# Variants of an antibody Fv designed against a helix-turn-helix transcriptional regulator

The target was a helix-turn-helix transcriptional regulator from Flavobacteriaceae.

Target sequence: MEPTQALLLANIKRIRKEKGLTQKDVAEGCGMLVPTYSRLERGGSNPSLASIVRIADALGIGVIELFQSSEIKDKSVAQKLSMINELSEYNRNVVTILLDSMIEKDRVEKLQDVKMKSRLSELNAIRKKA

Starting Fv, with each chain numbered sequentially: VH: QVQLVQSGAEVKKPGSSVKVSCKASGGTSSIGFIHWVRQAPGQGLEWMGIILSDDGDAYYNQRFKGRVTITADESTSTAYMELSSLRSEDTAVYYCARLRHGRRGGILTSVWGQGTLVTVSS VL: DIVMTQTPLSLSVTPGQPASISCRSSQSLVYYNGNNRLHWYLQKPGQSPQLLIYEASNRASGVPDRFSGSGSGTDFTLKISRVEAEDVGVYYCMQHRGASLTFGQGTKLEIK

Backbone model:
């Protein structure tokens, strides 16, 4: 089994148990049949990214927390950023795409906030002329 | 709404064993994960262990290692705690408890049984 | 093992007055998602423990808003803004960071 998959499954199982959730609870929360989820947790199948996202949501945690080892969990943001160049080319590209997407999303949201505030100022000026 | 109903009070002699039951009823899910907690007269709460009903694993407070056995029967939605080699200081009220978050996290549900008095005396 | 220490162990309060209970843990109770795995229970005379506050600051269902919790990491506080007669009992903090549980010694609240 791929080491990253092993870490993922161990974290899923540990967090589920610490939250007092049975395999049935998580399976129902993420839209899987119980036998399908049980096989996944035992390492009998490769979870899709979509499945991993739904499992994290069912557990009430962020997706990234499923991939943290205790060693990486304790590292600072700066230490983690310095590790990006050590990732495989595929994993580095995934991280870069995600980062780019979040920066752009934040820019769009900030622009929309400015436009909304400008519209509200215009509406307040019209109301005062009445 | 899950409820936990425990077996009745027991009087035991030193050196014997006691087995307390905890039946889950109401609601639509399995028994789940059941903690056992005891409280000696006039004392605080002391965790004894937990049973994970889906795989049958149990974990124990180190203080009780070797004397406590916690099990579950999913077909009857009942958990059991057995304490062996009883001593007078094992006189206590024994509780079962179910602690669980909602499927998407957030709200903690905490349900306790009514307690079972176990008196150990000669 | 995580050790939980409550202070004070006993409170005697005039009805309508505030009360405050402190709980300290020997290790951080911060969970992977940033929440604190610290809960507060009340055991009224002759009853099973009942949940008051979960994850340091969230009131359980049906708990009056005069109860509030605060704190993070290792230091936590339960406050009652106006103590009522029905609040009599023993208050416990409980750590829930992993699968095991550890309780504070309890704080007995009495009415003067």
């Amino acid at each position: 089994m791929e080491p990253t998959q092993a870490l993922l499954l161990a974290n899923i199982k540990r967090i589920r148990k610490e939250k007092g959730l049975t395999q049935k609870d998580v399976a129902e929360g993420c839209g899987m049949l119980v036998p399908t989820y049980s096989r996944l947790e035992r390492g009998g199948s490769n979870p899709s990214l979509a499945s991993i996202v739904r499992i994290a949501d069912a557990l009430g945690i962020g997706v990234i927390e499923l991939f943290q080892s205790s060693e990486i969990k304790d590292k600072s943001v700066a230490q983690k950023l310095s590790m990006i160049n050590e990732l495989s080319e595929y994993n580095r590209n995934v991280v870069t795409i995600l980062l780019d997407s979040m920066i752009e999303k934040d820019r769009v949201e900030k622009l929309q906030d400015v436009k909304m505030k400008s519209r509200l100022s215009e509406l307040n000026a019209i109301r005062k002329k009445a | 709404q899950v409820q936990l109903v425990q077996s009745g009070a027991e009087v035991k002699k030193p050196g014997s064993s006691v087995k307390v039951s905890c039946k889950a009823s109401g609601g639509t899910s399995s028994i789940g994960f059941i903690h056992w907690v005891r409280q000696a007269p006039g004392q605080g709460l002391e965790w004894m262990g937990i049973i994970l009903s889906d795989d049958g694993d149990a974990y124990y407070n180190q203080r009780f290692k070797g004397r406590v056995t916690i099990t579950a029967d999913e077909s009857t939605s009942t958990a059991y705690m057995e304490l062996s080699s009883l001593r007078s200081e094992d006189t206590a009220v024994y509780y079962c408890a179910r602690l669980r978050h909602g499927r998407r996290g957030g709200i903690l549900t905490s349900v306790w049984g009514q307690g079972t008095l176990v008196t150990v005396s000669s | 093992d995580i050790v939980m220490t409550q202070t004070p162990l006993s409170l005697s309060v005039t009805p309508g007055q505030p009360a405050s209970i402190s709980c300290r843990s020997s290790q951080s109770l911060v969970y992977y998602n940033g929440n604190n795995r610290l809960h507060w229970y009340l055991q009224k005379p002759g009853q099973s423990p009942q949940l008051l506050i979960y994850e340091a600051s969230n009131r359980a269902s049906g708990v009056p808003d005069r109860f509030s919790g605060s704190g993070s990491g290792t230091d936590f506080t339960l406050k009652i803004s106006r103590v009522e007669a029905e609040d009599v009992g023993v208050y416990y903090c409980m750590q829930h960071r992993g699968a095991s549980l550890t309780f504070g010694q309890g704080t007995k609240l009495e009415i003067k």

All structures and outcomes described here were computational predictions, not laboratory results.

## 1. Heavy R100W

With heavy R100W, predicted binding weakened relative to the starting design. In CDR-H3, the arginine had rested against target L21 and formed a salt bridge with target D25. The variant could not be placed reliably on the target, perhaps because a bulky, neutral tryptophan cannot replace that charge pairing.

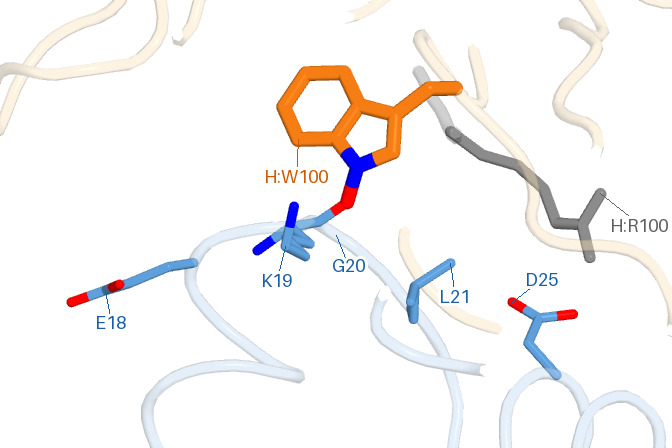
Heavy R100W, with the old side chain in gray, the new one in orange and target residues, including L21 and D25, in blue. Each close-up shows one of several predicted models, with close polar atoms joined by dashes; the text counts only contacts that most of the models share.

## 2. Heavy L99M

Heavy L99M was classified as neutral for predicted affinity. Leucine and methionine at this CDR-H3 position both only grazed target K19 and G20, so exchanging one hydrophobic side chain for another probably changed little. The mutation was not retained.

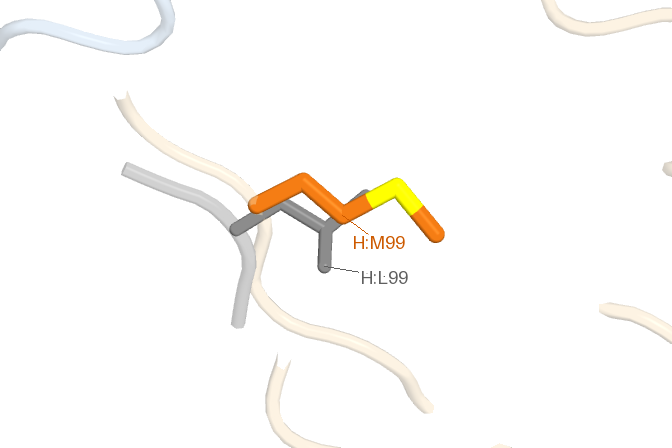
Heavy L99M, with no target residue near enough to be drawn.

## 3. Light Y31L

The predicted effect of light Y31L, judged against the starting design, was a reduction in binding. The CDR-L1 tyrosine had hydrogen-bonded to target E18 and lain against both E18 and K19. Leucine lacks the hydroxyl and the flat ring, which may explain why the variant had no well-defined binding mode.

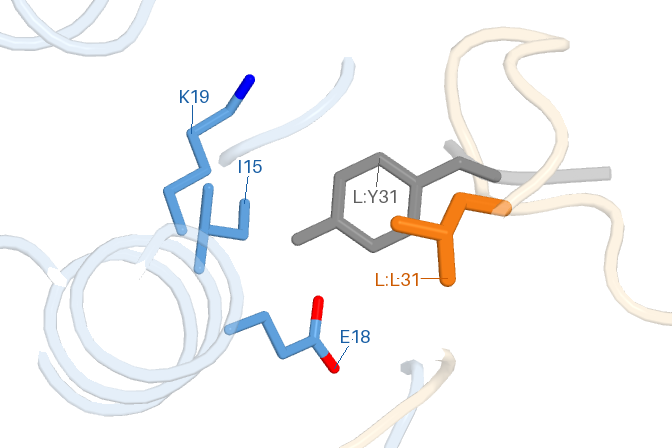
Light Y31L beside target I15, E18 and K19.

## 4. Heavy H101R

Predicted affinity for heavy H101R was compromised. The CDR-H3 histidine had packed against target K19, and their backbones had shared a hydrogen bond. Arginine could in principle keep that bond, but the variant's placement was uncertain. A long, positive side chain may have been unwelcome beside the lysine.

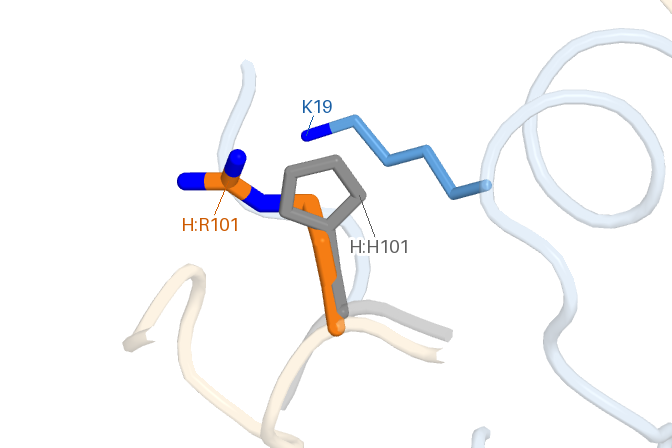
Heavy H101R near target K19, with the variant superimposed on the earlier design's pose.

## 5. Light Y32D

The computed affinity conferred by light Y32D roughly equalled that of the starting design. This CDR-L1 tyrosine had hydrogen-bonded to target R14 and contacted target R14, I15 and K73. The aspartate variant yielded no dependable geometry, so the contacts did not explain the tolerance. The starting design remained the best design so far.

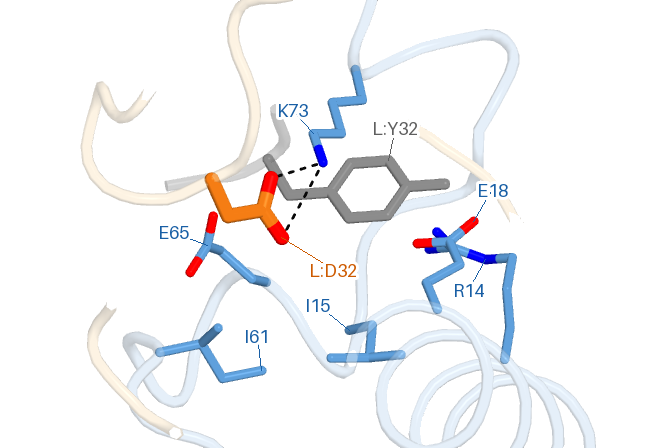
Light Y32D among target residues including R14, I15 and K73.

## 6. Heavy D55G

Following heavy D55G, the target was expected to be bound less well than by the best design so far. The CDR-H2 aspartate had formed a salt bridge with target K17, whereas the variant had no settled position on the target. Glycine removed the charge and may also have loosened the loop.

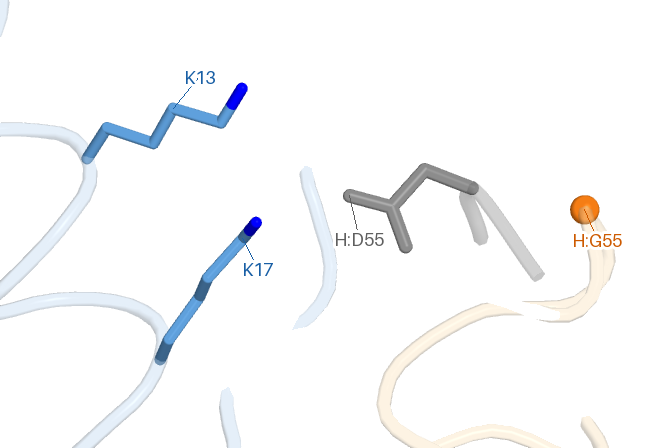
Heavy D55G near target K13 and K17, with the variant overlaid on the earlier design's pose.

## 7. Heavy L52D

With heavy L52D, predicted binding improved. The CDR-H2 leucine had simply leaned on target K17, while aspartate formed salt bridges with both R16 and K17, suggesting that this basic patch preferred a complementary charge.

Nearby, heavy D54 gained packing against target Q23, and heavy D55 gained a salt bridge to target R16 while approaching the like-charged target E41. Packing was lost between heavy F33 and target T22, and between light Y32 and target R14. The mutation was carried forward.

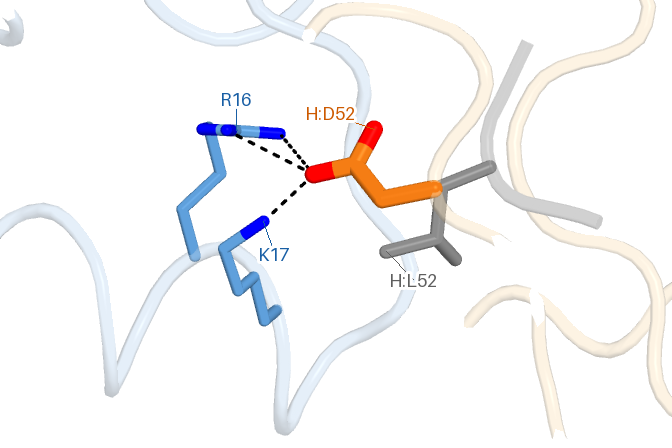
Heavy L52D beside target R16 and K17.

## 8. Heavy D55W

Heavy D55W was classified as strongly reducing predicted affinity relative to the design carrying heavy L52D. The aspartate had paired with target R16 and K17, and no trustworthy arrangement emerged with tryptophan. Since glycine had also fared poorly, the charge probably mattered despite the nearby target E41, and bulk may have added a penalty.

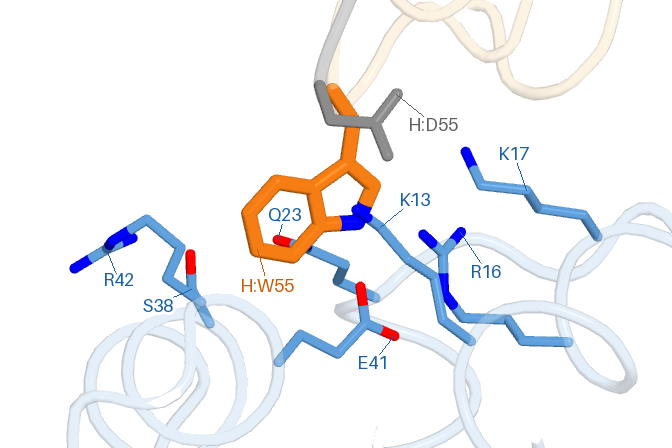
Heavy D55W, overlaid on the earlier design's pose, among target residues including R16, K17 and E41.

## 9. Heavy R100N

The predicted effect of heavy R100N, judged against the best design so far, was a large reduction in binding. Arginine had reached target L21 and D25, but the variant's contacts could not be established. The decline with both small, polar asparagine and large, aromatic tryptophan pointed to a need for arginine's positive charge and reach.

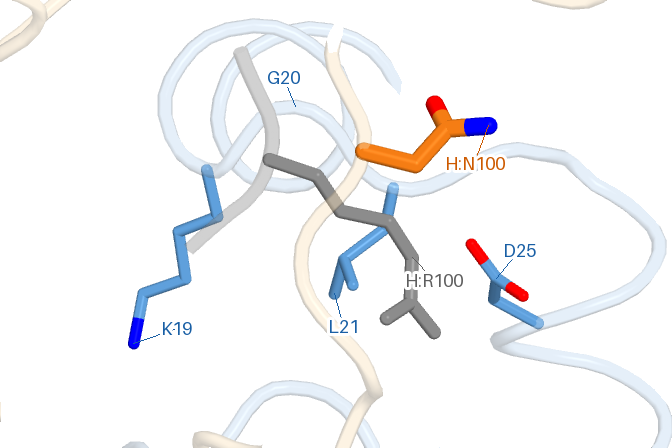
Heavy R100N beside target K19, G20, L21 and D25.

## 10. Heavy D54K

Predicted affinity for heavy D54K was essentially unaltered. The CDR-H2 aspartate had formed a salt bridge with target R16, touched target T22 and Q23, and hydrogen-bonded to the Q23 backbone. Lysine made no persistent contact, and the Fv adopted a different pose. The contacts did not explain the neutral outcome or show that lysine suited the original pose. The mutation was not kept.

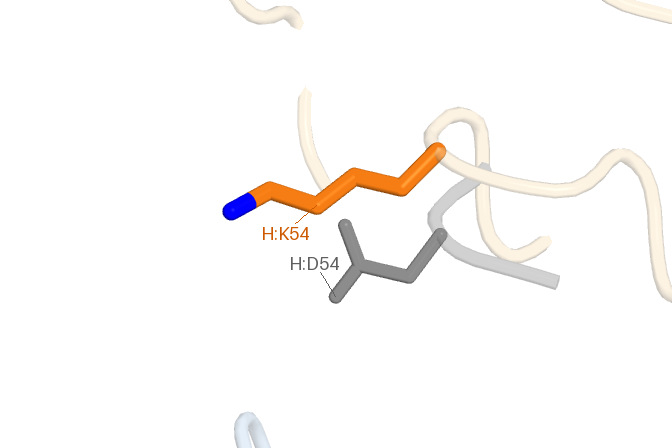
Heavy D54K, with the previous binder superimposed on the new pose and no target residue close enough to be drawn.

## 11. Heavy D57A

The computed affinity conferred by heavy D57A fell far below that of the best design so far. This CDR-H2 aspartate had also formed a salt bridge with target K17, and the alanine variant could not be positioned with confidence. Its carboxylate appeared to matter even with other acidic side chains around the same lysine.

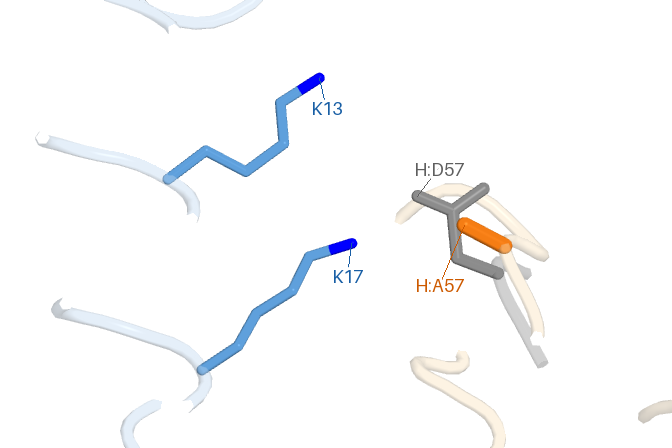
Heavy D57A near target K13 and K17.

## 12. Heavy D52P

Following heavy D52P, the target was expected to be bound much more weakly than by the best design so far. Proline removed the carboxylate that had engaged target R16 and K17, and the binding mode became uncertain. Its ring may also have distorted the loop presenting the neighbouring aspartates.

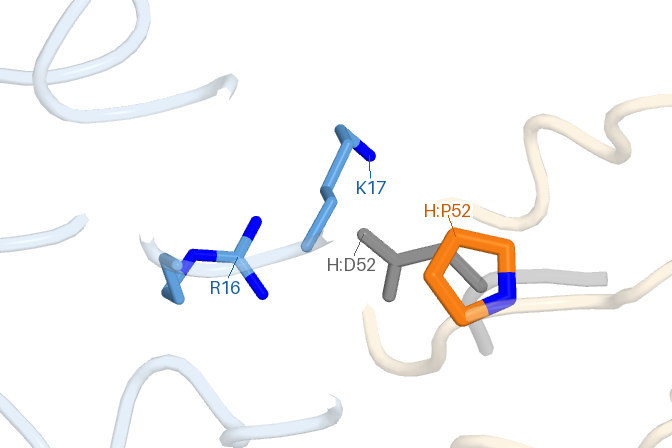
Heavy D52P near target R16 and K17, with the variant superimposed on the earlier design's pose.

## 13. Light A99L

With light A99L, predicted binding improved greatly. The CDR-L3 alanine had scarcely reached target E18, whereas leucine packed against both K17 and E18. Light N33 also gained a hydrogen bond to the backbone of target G60. Lysine and glutamate have nonpolar stems beneath their charged ends, and leucine probably filled space against these. The mutation was carried forward with heavy L52D.

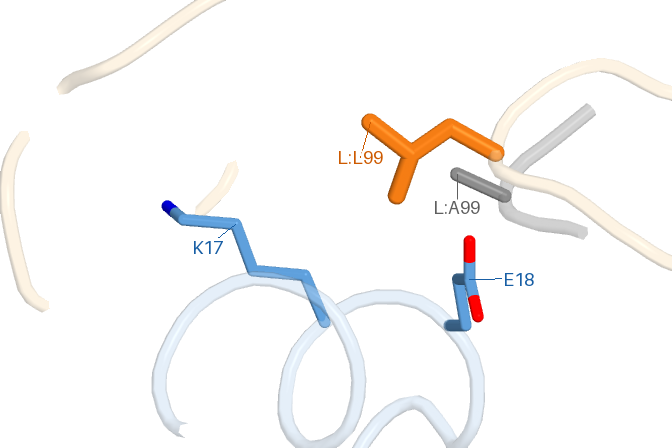
Light A99L beside target K17 and E18.

## 14. Heavy F33L

Heavy F33L was classified as enhancing predicted affinity. The CDR-H1 phenylalanine had contacted target K17, G20 and L21, of which leucine retained K17 and G20. Heavy Y59 gained a hydrogen bond to target K17, while backbone hydrogen bonds from heavy R103 to target K19 and from light N33 to target G60 disappeared. The smaller side chain may have allowed a better fit around target K17, although these mixed changes gave no clear explanation. The mutation joined the best design so far.

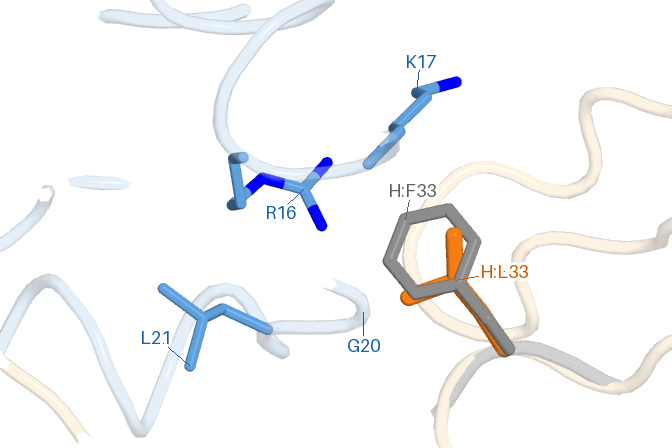
Heavy F33L near target R16, K17, G20 and L21, with the previous binder overlaid on the new pose.

## 15. Heavy D52N

The predicted effect of heavy D52N, judged against the best design so far, was a large reduction in binding. Asparagine still lay against target K17 but lost the salt bridges to R16 and K17. New salt bridges from heavy D55 and heavy D57 to target K13, and contact between heavy L33 and target T22, did not compensate. Because asparagine closely matches aspartate in size, charge was the likeliest requirement here. The aspartate was retained.

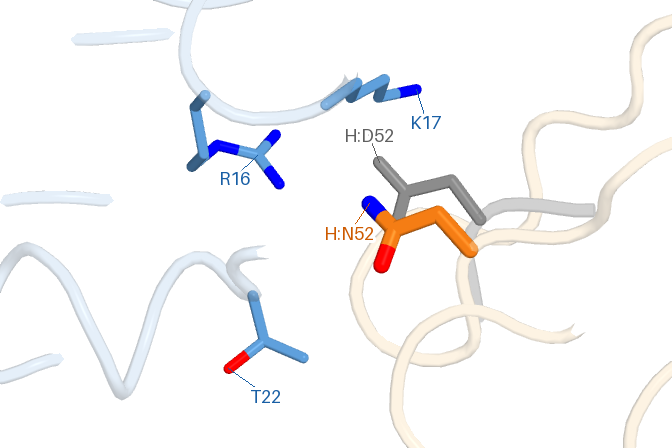
Heavy D52N beside target R16, K17 and T22.

## The final design and the target's preferences

The best design overall combined heavy L52D, heavy F33L and light A99L. Its interface was modelled with confidence, and its predicted binding was far better than that of the starting design.

Final sequence: VH: QVQLVQSGAEVKKPGSSVKVSCKASGGTSSIGLIHWVRQAPGQGLEWMGIIDSDDGDAYYNQRFKGRVTITADESTSTAYMELSSLRSEDTAVYYCARLRHGRRGGILTSVWGQGTLVTVSS VL: DIVMTQTPLSLSVTPGQPASISCRSSQSLVYYNGNNRLHWYLQKPGQSPQLLIYEASNRASGVPDRFSGSGSGTDFTLKISRVEAEDVGVYYCMQHRGLSLTFGQGTKLEIK

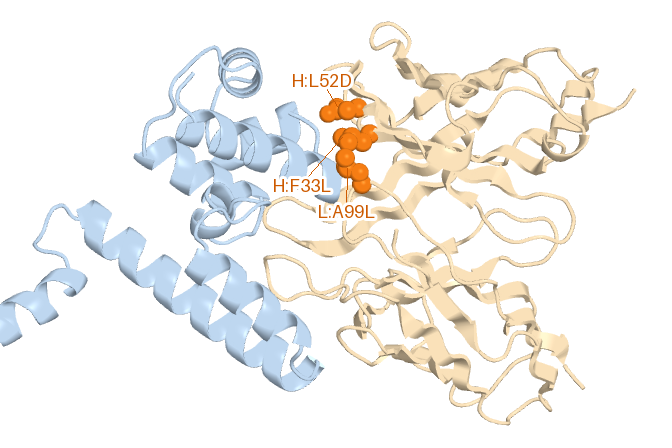
The final complex, with the target in pale blue, the binder in pale orange and side chains that differ from the start as orange spheres.

The predictions favored an acidic CDR-H2 facing target R16 and K17, with aspartates at heavy 52, 55 and 57. Around target K17 they also favored medium-sized aliphatic side chains, with leucine preferred to alanine at light 99 and to phenylalanine at heavy 33. Elsewhere they supported keeping arginine at heavy 100 opposite target D25, histidine at heavy 101 against target K19, and tyrosine at light 31 against target E18 and K19.

Heavy 99, light 32 and heavy 54 each tolerated the one substitution tried, without benefit, although the pose became uncertain with light Y32D and changed with heavy D54K. The changes to avoid, according to the predictions, were removing the charge at heavy 52, 55, 57 or 100, placing arginine at heavy 101, and exchanging the hydrogen-bonding ring at light 31 for leucine.